Substitutions in a nanobody against a Shewanella DUF2057 family protein

The most distinctive residue of this site on the Shewanella DUF2057 family protein was a loop glycine, which had no side chain to shield its backbone. Around it lay strands bearing acidic and nonpolar residues, and a helix with a largely hydrophobic face.

Target sequence: MKSTIRFFTAITMSLATLGAHAATLTVGDNLMIESVNGKVVENQPATLGEGTHLVELRFSDRYYTNAGSSGTWVQSAPLFTQVTVTQNEVLQLATPELKTEADARQYVKQPRVLVSSDTGRNEQLQLNTQAQLMTQLLTRS

Starting nanobody: EVQLVESGGGLVQAGGSLRLSCVASGIDVKSAFLAWYRQPPGNERDWVATILVGLTFLADSVKGRFTVSRDNAKNTLYLQMNSLEPEDTATYYCWDRVEEIWGQGTLVTVSS

Predicted starting complex, target first:
Amino acid sequence: MKSTIRFFTAITMSLATLGAHAATLTVGDNLMIESVNGKVVENQPATLGEGTHLVELRFSDRYYTNAGSSGTWVQSAPLFTQVTVTQNEVLQLATPELKTEADARQYVKQPRVLVSSDTGRNEQLQLNTQAQLMTQLLTRS
Amino acid sequence: EVQLVESGGGLVQAGGSLRLSCVASGIDVKSAFLAWYRQPPGNERDWVATILVGLTFLADSVKGRFTVSRDNAKNTLYLQMNSLEPEDTATYYCWDRVEEIWGQGTLVTVSS
């Protein structure tokens, strides 16, 4: 079939395959994505297949208590949560507003993220340290 | 000191099965954050699977064909590979996230 070459249908099929399935995960400026499903990632956005993923986050932000200081960093341990996504979904995870160092230090004791997405999701996910995750999985405390 | 030693690699025909082992010392596999990576010839290391305190995760390319398990008494992590394809040819590495320690790797070759 000589006309088959002119369609370049393979290119169109490849583009449809590449773009049709992945969800995109981003995080607010005070969060970093450190791994997805135990796979270390260096950047956001993270590209996720449809389904549930274990996302490792780190909270890190700087707060100023004195004029002229370089500020004080508040940083969490690595934090884990399960995120479920659908095809082509665009999600963002963000902390609540944390205005002060005291707010941030209280936050890291019981961290959570707000989920928003282009599909209209608005929900909250608790974040767990590795120790909390181990306790939940190894015991029924 | 954490040490990871992989074994079980070899030559296998497409459609075959192989089980890789990663014997750990210096950490407890039961509560560890361990992963399998593979490096195809001439390519970068790709993530294959993770076990995190009993939760298991697999790359999409191996779901349904590979499974991860452990034997806590032997302090050993396993990667069971079924329905192998030539694209699975690689050196397979065990990796500890916390200490960032790699094993020496074990070569898997899948022939057509």

Every structure and outcome here was computed from a predicted interface, and none was measured. Numbering is sequential along each chain, with no antibody scheme.

At the start, the nanobody's Phe33 and Thr50 rested on that glycine, target Gly38, while CDR2 lay along the helix and Arg97 of CDR3 faced the acidic residues. Each mutant was made from the best design so far, the incumbent, and compared with it.

1. T50S changed a CDR2 threonine that hydrogen-bonded to the backbone of target Asn37 and rested against Gly38. The mutant was predicted to bind more tightly and became the incumbent. Ser50 kept both contacts and added a hydrogen bond to the Gly38 backbone, although binder Val53 lost touch with target Leu133. Dropping the methyl group probably let the hydroxyl fit the loop better.

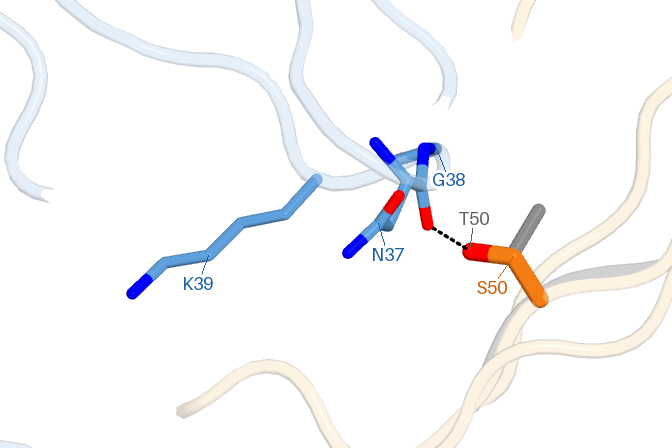
T50S, with the old binder laid onto the new pose, the old side chain in gray, the new one in orange, and target Asn37, Gly38 and Lys39 in blue. Here and below, any dashes link polar atoms that lie close in one sampled model; the text goes by what most predictions agree on, which may be fewer bonds.

2. F33I replaced the CDR1 ring that lay against target Gly38 and Phe80. By the model, binding became far less likely. No reliable complex emerged, suggesting that a branched aliphatic side chain could not stand in for a flat ring over the glycine.

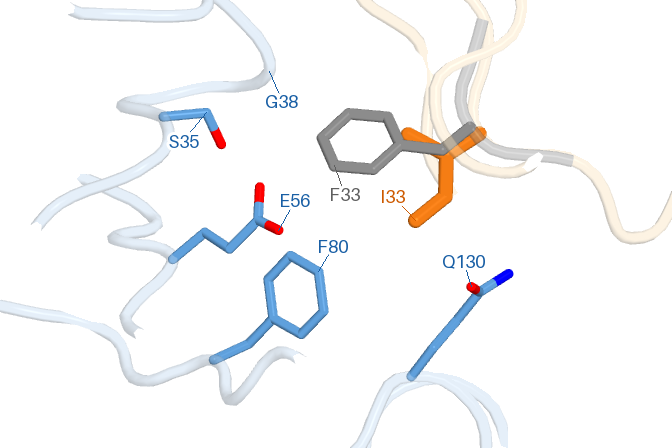
F33I near target Gly38, Glu56 and Phe80.

3. R97L exchanged the CDR3 arginine, which formed salt bridges with target Glu34 and Glu56 and leaned on Val40. Predicted binding was much weaker, and the nanobody could not be placed with confidence. Leucine might suit Val40, but it presumably left the two carboxylates without a partner.

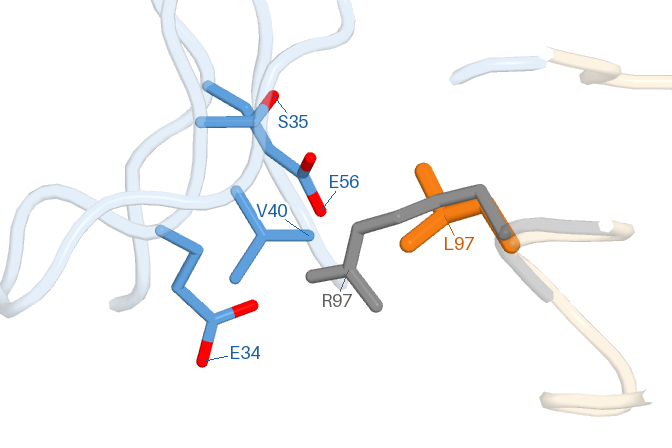
R97L laid onto the earlier pose, with target Glu34, Val40 and Glu56.

4. A32I enlarged a CDR1 alanine that only grazed target Gln130. This mutant was less likely to bind, by the model. Ile32 made no better contact, and binder Leu52 came away from Gln130. The extra bulk may have nudged the loops, though the contacts gave no clear explanation.

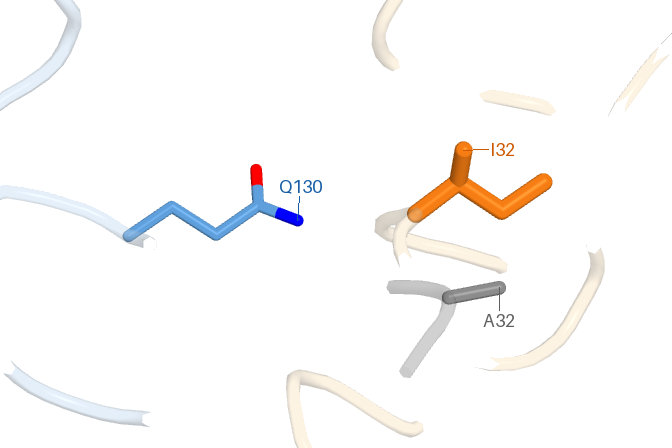
A32I beside target Gln130.

5. R97F put an aromatic ring in place of the arginine that bridged target Glu34 and Glu56. The model rated it far less likely to bind and found no dependable arrangement. As with leucine, nonpolar bulk apparently could not make up for the charge.

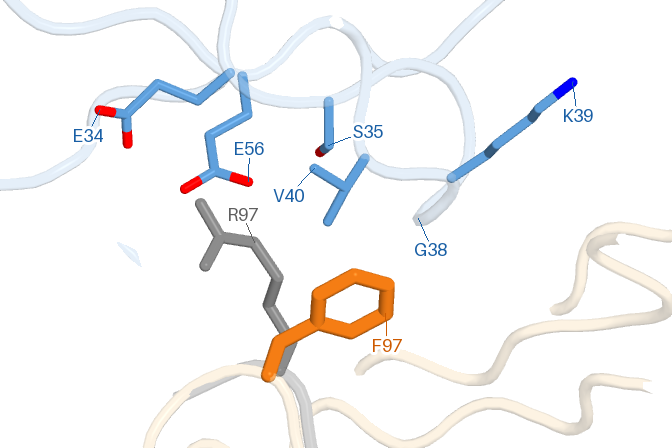
R97F laid onto the earlier pose, among target Glu34, Val40 and Glu56.

6. F33Y, V53H and L55W came together. Binder Phe33 had covered target Gly38 and Phe80, Val53 had touched Met134, Leu137 and Leu138 on the target helix, and Leu55 had met Leu137. The combination was predicted to bind much more weakly. No trustworthy structure was available to assign blame, but a polar histidine and a bulky tryptophan may have fitted the helix poorly.

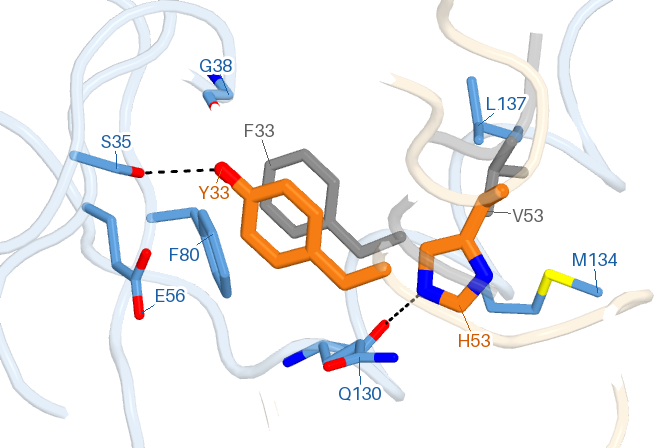
F33Y and V53H with target Gly38, Phe80, Met134 and Leu137.

7. V53N placed an amide where valine had nestled among target Met134, Leu137 and Leu138. Modelled binding weakened sharply. Asn53 hydrogen-bonded to the side chain and backbone of target Gln130 and still touched Met134, but it left both leucines, and binder Ser31 lost Met134. The new hydrogen bonds seemingly did not repay the lost hydrophobic contact.

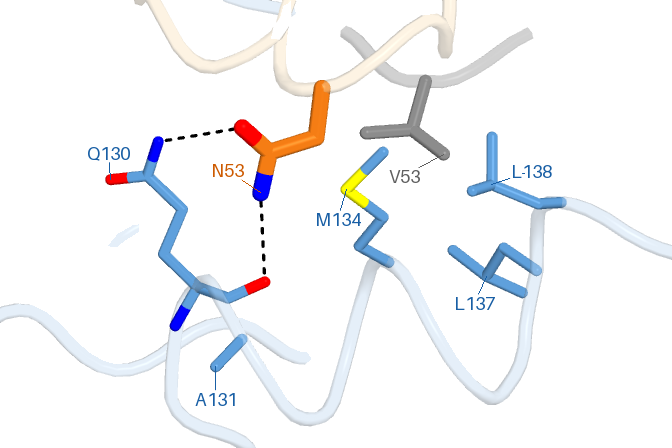
V53N against target Gln130, Met134, Leu137 and Leu138.

8. F33Y, W95L and R97K altered the ring over target Gly38 and Phe80, a CDR3 tryptophan on Val40, and the arginine paired with Glu34 and Glu56. The mutant was predicted to bind more weakly. Tyr33 hydrogen-bonded to the Gly38 backbone and traded target Phe80 for Leu54, Leu95 made no lasting contact, and Lys97 touched Gly38 but bridged only Glu56. Losing the grip on Val40 and Glu34 was a plausible cause, although other contacts shifted too.

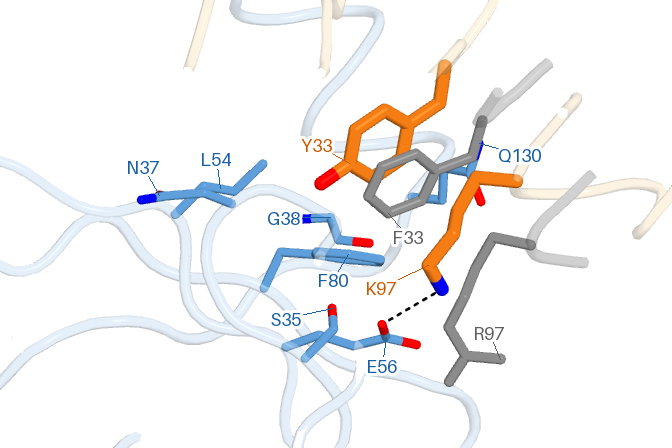
F33Y and R97K with target Gly38, Leu54, Glu56 and Phe80.

9. A32G, F33Y and S50D changed the alanine skimming target Gln130, the ring on Gly38 and Phe80, and the serine bonded to the Asn37 and Gly38 backbone. Binding was far less likely, by the model, which settled on no convincing complex. Aspartate was one suspect, since it cannot donate a hydrogen bond as serine does and may have repelled backbone carbonyls.

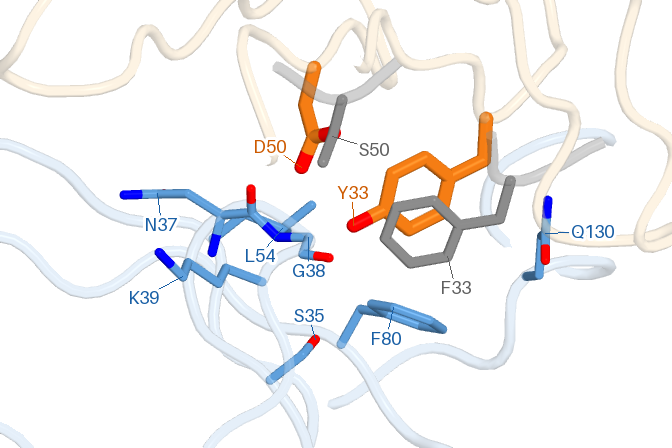
F33Y and S50D near target Asn37, Gly38 and Phe80.

10. G54D gave a side chain to a CDR2 glycine that had no consistent contact with the target. Tighter binding was predicted, and this mutant became the incumbent. Asp54 formed a salt bridge with target Arg140, the likely source of the gain. Binder Leu52 also picked up target Met134 and Leu137, while Ser31 loosened from the helix and Ser50 no longer pressed against target Gly38.

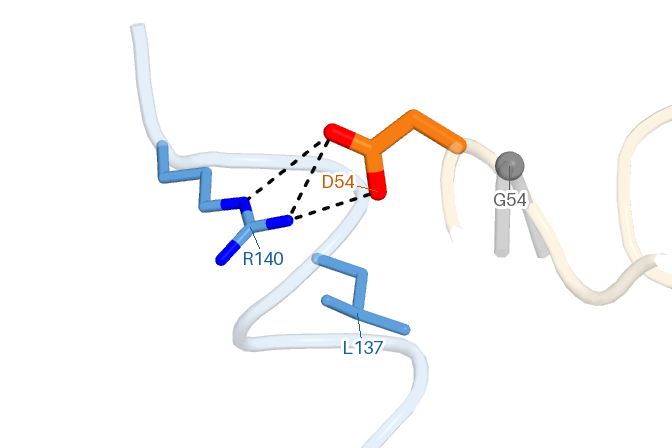
G54D with target Leu137 and Arg140.

11. F33Y, L52F and F57Y enlarged three binder residues. Phe33 now touched target Gly38, Leu54 and Phe80; Leu52 met target Leu133, Met134 and Leu137; and Phe57 lay on target Asn37 and Leu54. Predicted binding was about unchanged, so the incumbent stayed. All those contacts survived, Tyr33 added a hydrogen bond to the Gly38 backbone, and Phe52 reached target Gln130. These aromatic replacements appeared to be tolerated together, with no net benefit from the extra contacts.

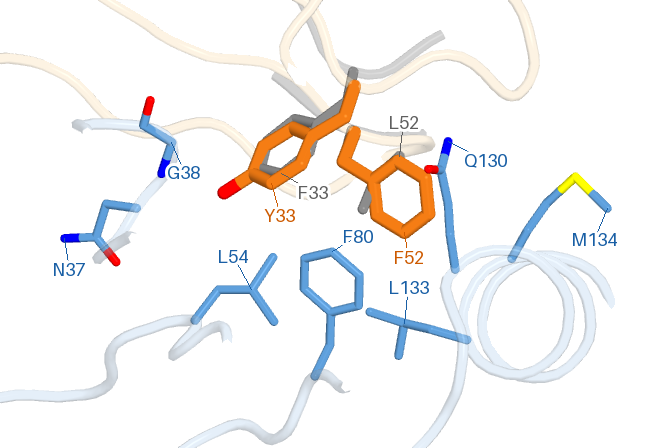
F33Y and L52F among target Gly38, Phe80, Gln130 and Leu133.

12. D54E, F57S and R97Q replaced the aspartate paired with target Arg140, the ring on Asn37 and Leu54, and the arginine then contacting Val40 and Glu56. The model judged this mutant less likely to bind. It docked differently: Glu54 engaged target Arg58 and Gln130, Ser57 brushed Met134 and Leu138, and Gln97 lay on Phe8 and Leu137. Removing both a ring and a charge may have undermined the original orientation.

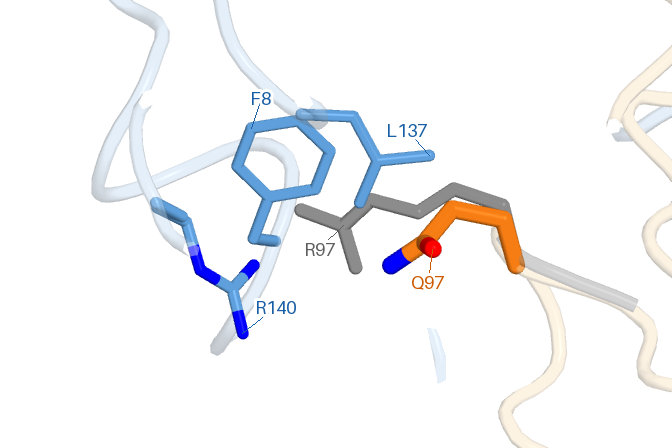
R97Q with target Phe8, Leu137 and Arg140, the old binder laid onto the new pose.

13. S31N lengthened a CDR1 serine that scarcely reached target Met134. The mutant was about as likely to bind as the incumbent, by the model, and was not kept. Asn31 made fuller contact with Met134, but binder Trp95 lost target Val40, and the two effects may have cancelled.

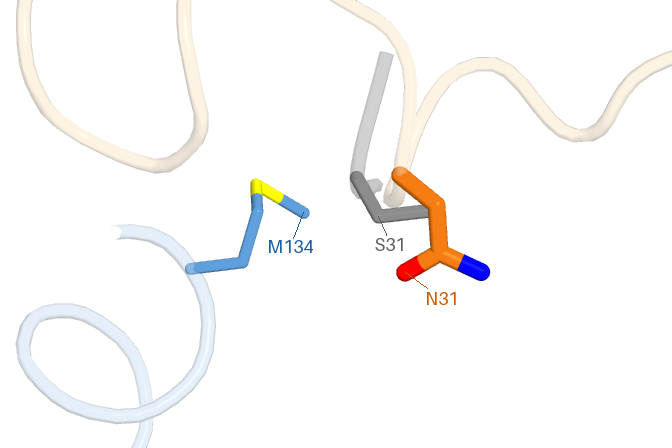
S31N beside target Met134.

14. V53G, F57L and R97V trimmed the valine on target Leu137 and Leu138, the ring on Asn37 and Leu54, and the arginine on Val40 and Glu56. Far weaker binding was predicted, with no credible docking. Cutting into three parts of the interface at once probably left too little to hold it together.

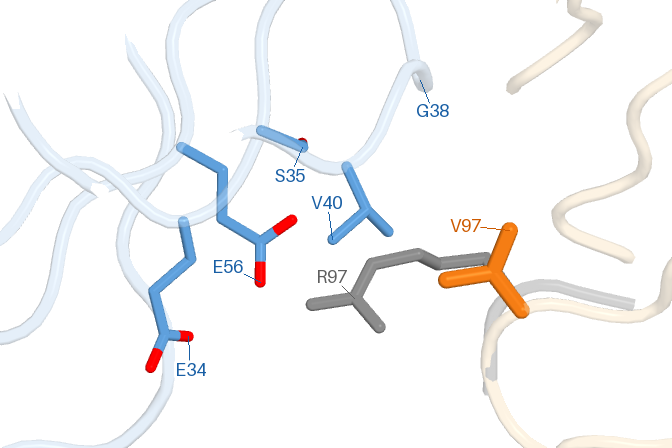
R97V laid onto the earlier pose, with target Glu34, Val40 and Glu56.

15. F33Y, S50R and V53I changed the ring on target Gly38, Leu54 and Phe80, the serine bonded to the Asn37 backbone, and the valine on Leu137 and Leu138. By the model, this mutant was much less likely to bind, and its placement was uncertain. Arginine, the most drastic change, may have been too large beside the loop, but it was not tested alone.

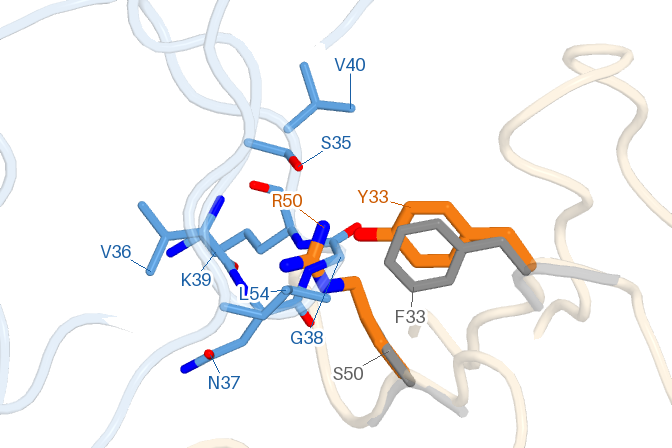
F33Y and S50R laid onto the earlier pose, near target Asn37, Gly38 and Leu54.

16. S31N, V98N and E100K involved the serine just reaching target Met134, a CDR3 valine resting on Gln130, and a CDR3 glutamate with no stable target contact. The trio was predicted to bind more tightly and became the incumbent. Asn31 settled against Met134, Asn98 hydrogen-bonded to Gln130, and Lys100 found no steady partner. Binder Leu52 traded target Leu133 and Leu137 for Gln130, and Val53 regained Met134. Since S31N alone had been neutral, the CDR3 pair probably contributed, through the new hydrogen bond or the change in charge.

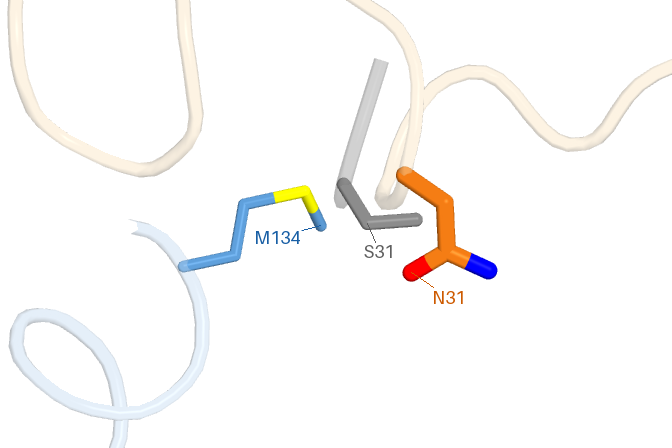
S31N next to target Met134.

17. S50D, now alone, replaced the serine bonded to the backbone of target Asn37. The modelled likelihood of binding fell steeply, and no reliable complex formed. This substitution could therefore have accounted for mutant 9, presumably by forcing a carboxylate against the loop backbone.

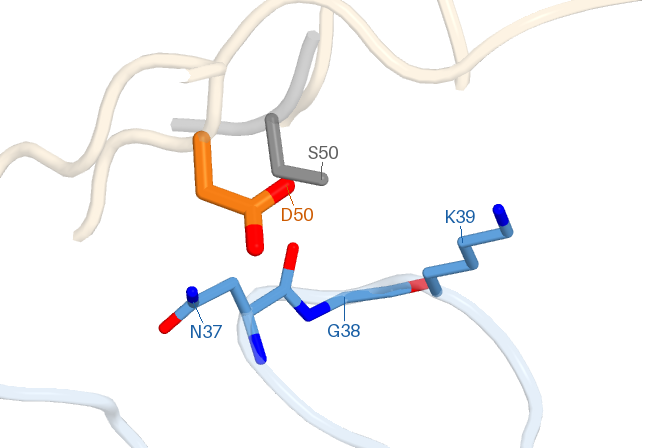
S50D with target Asn37, Gly38 and Lys39.

18. N31M swapped the asparagine resting on target Met134 for a longer, nonpolar residue. Predicted binding hardly changed, and the incumbent stayed. Met31 reached target Leu138 as well as Met134, but binder Arg97 lost its salt bridge to Glu34, perhaps offsetting the gain.

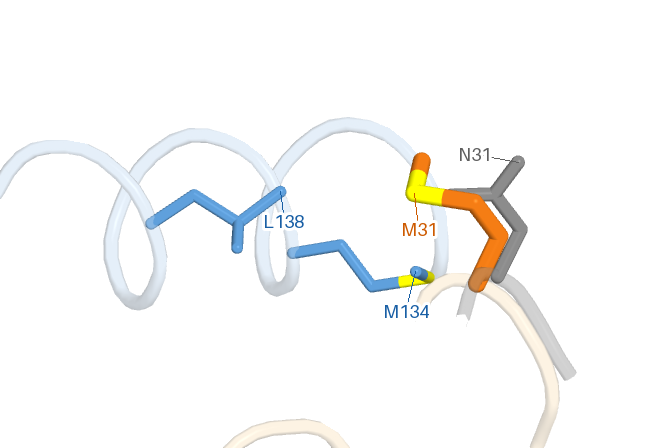
N31M against target Met134 and Leu138.

The best design was mutant 16, which carried S31N, T50S, G54D, V98N and E100K. It was predicted to bind far more tightly than the starting nanobody, with a confidently modelled interface.

Final nanobody: EVQLVESGGGLVQAGGSLRLSCVASGIDVKNAFLAWYRQPPGNERDWVASILVDLTFLADSVKGRFTVSRDNAKNTLYLQMNSLEPEDTATYYCWDRNEKIWGQGTLVTVSS

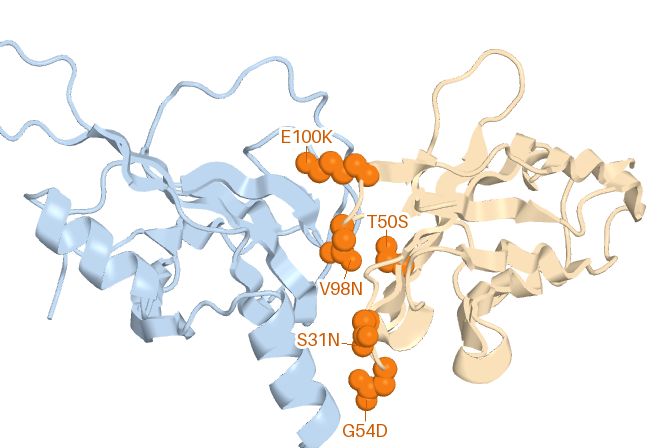
The whole final complex, with the target in pale blue, the binder in pale orange and the side chains that differ from the start as orange spheres.

Against the target's loop and strands, the predictions favored arginine at binder position 97, paired with Glu34 and Glu56; an aromatic ring at 33, over Gly38, Leu54 and Phe80; and a small hydroxyl at 50, preferably serine, for the Asn37 backbone. A ring at 57 covered target Asn37 and Leu54, though it was only varied alongside other substitutions. Binder framework residues Tyr37 and Trp47 also met the loop and were never varied.

Along the helix, they favored a hydrophobic residue at binder position 53, with valine facing target Met134, Leu137 and Leu138, flanked by the binder's leucines at 52 and 55. Polar partners suited the edges: aspartate at 54 for target Arg140 and, less certainly, asparagine at 98 for Gln130. Binder position 31 accepted serine, asparagine or methionine.

The substitutions to avoid, by the model, were nonpolar residues at 97, isoleucine at 32 or 33, asparagine at 53, and aspartate or probably arginine at 50.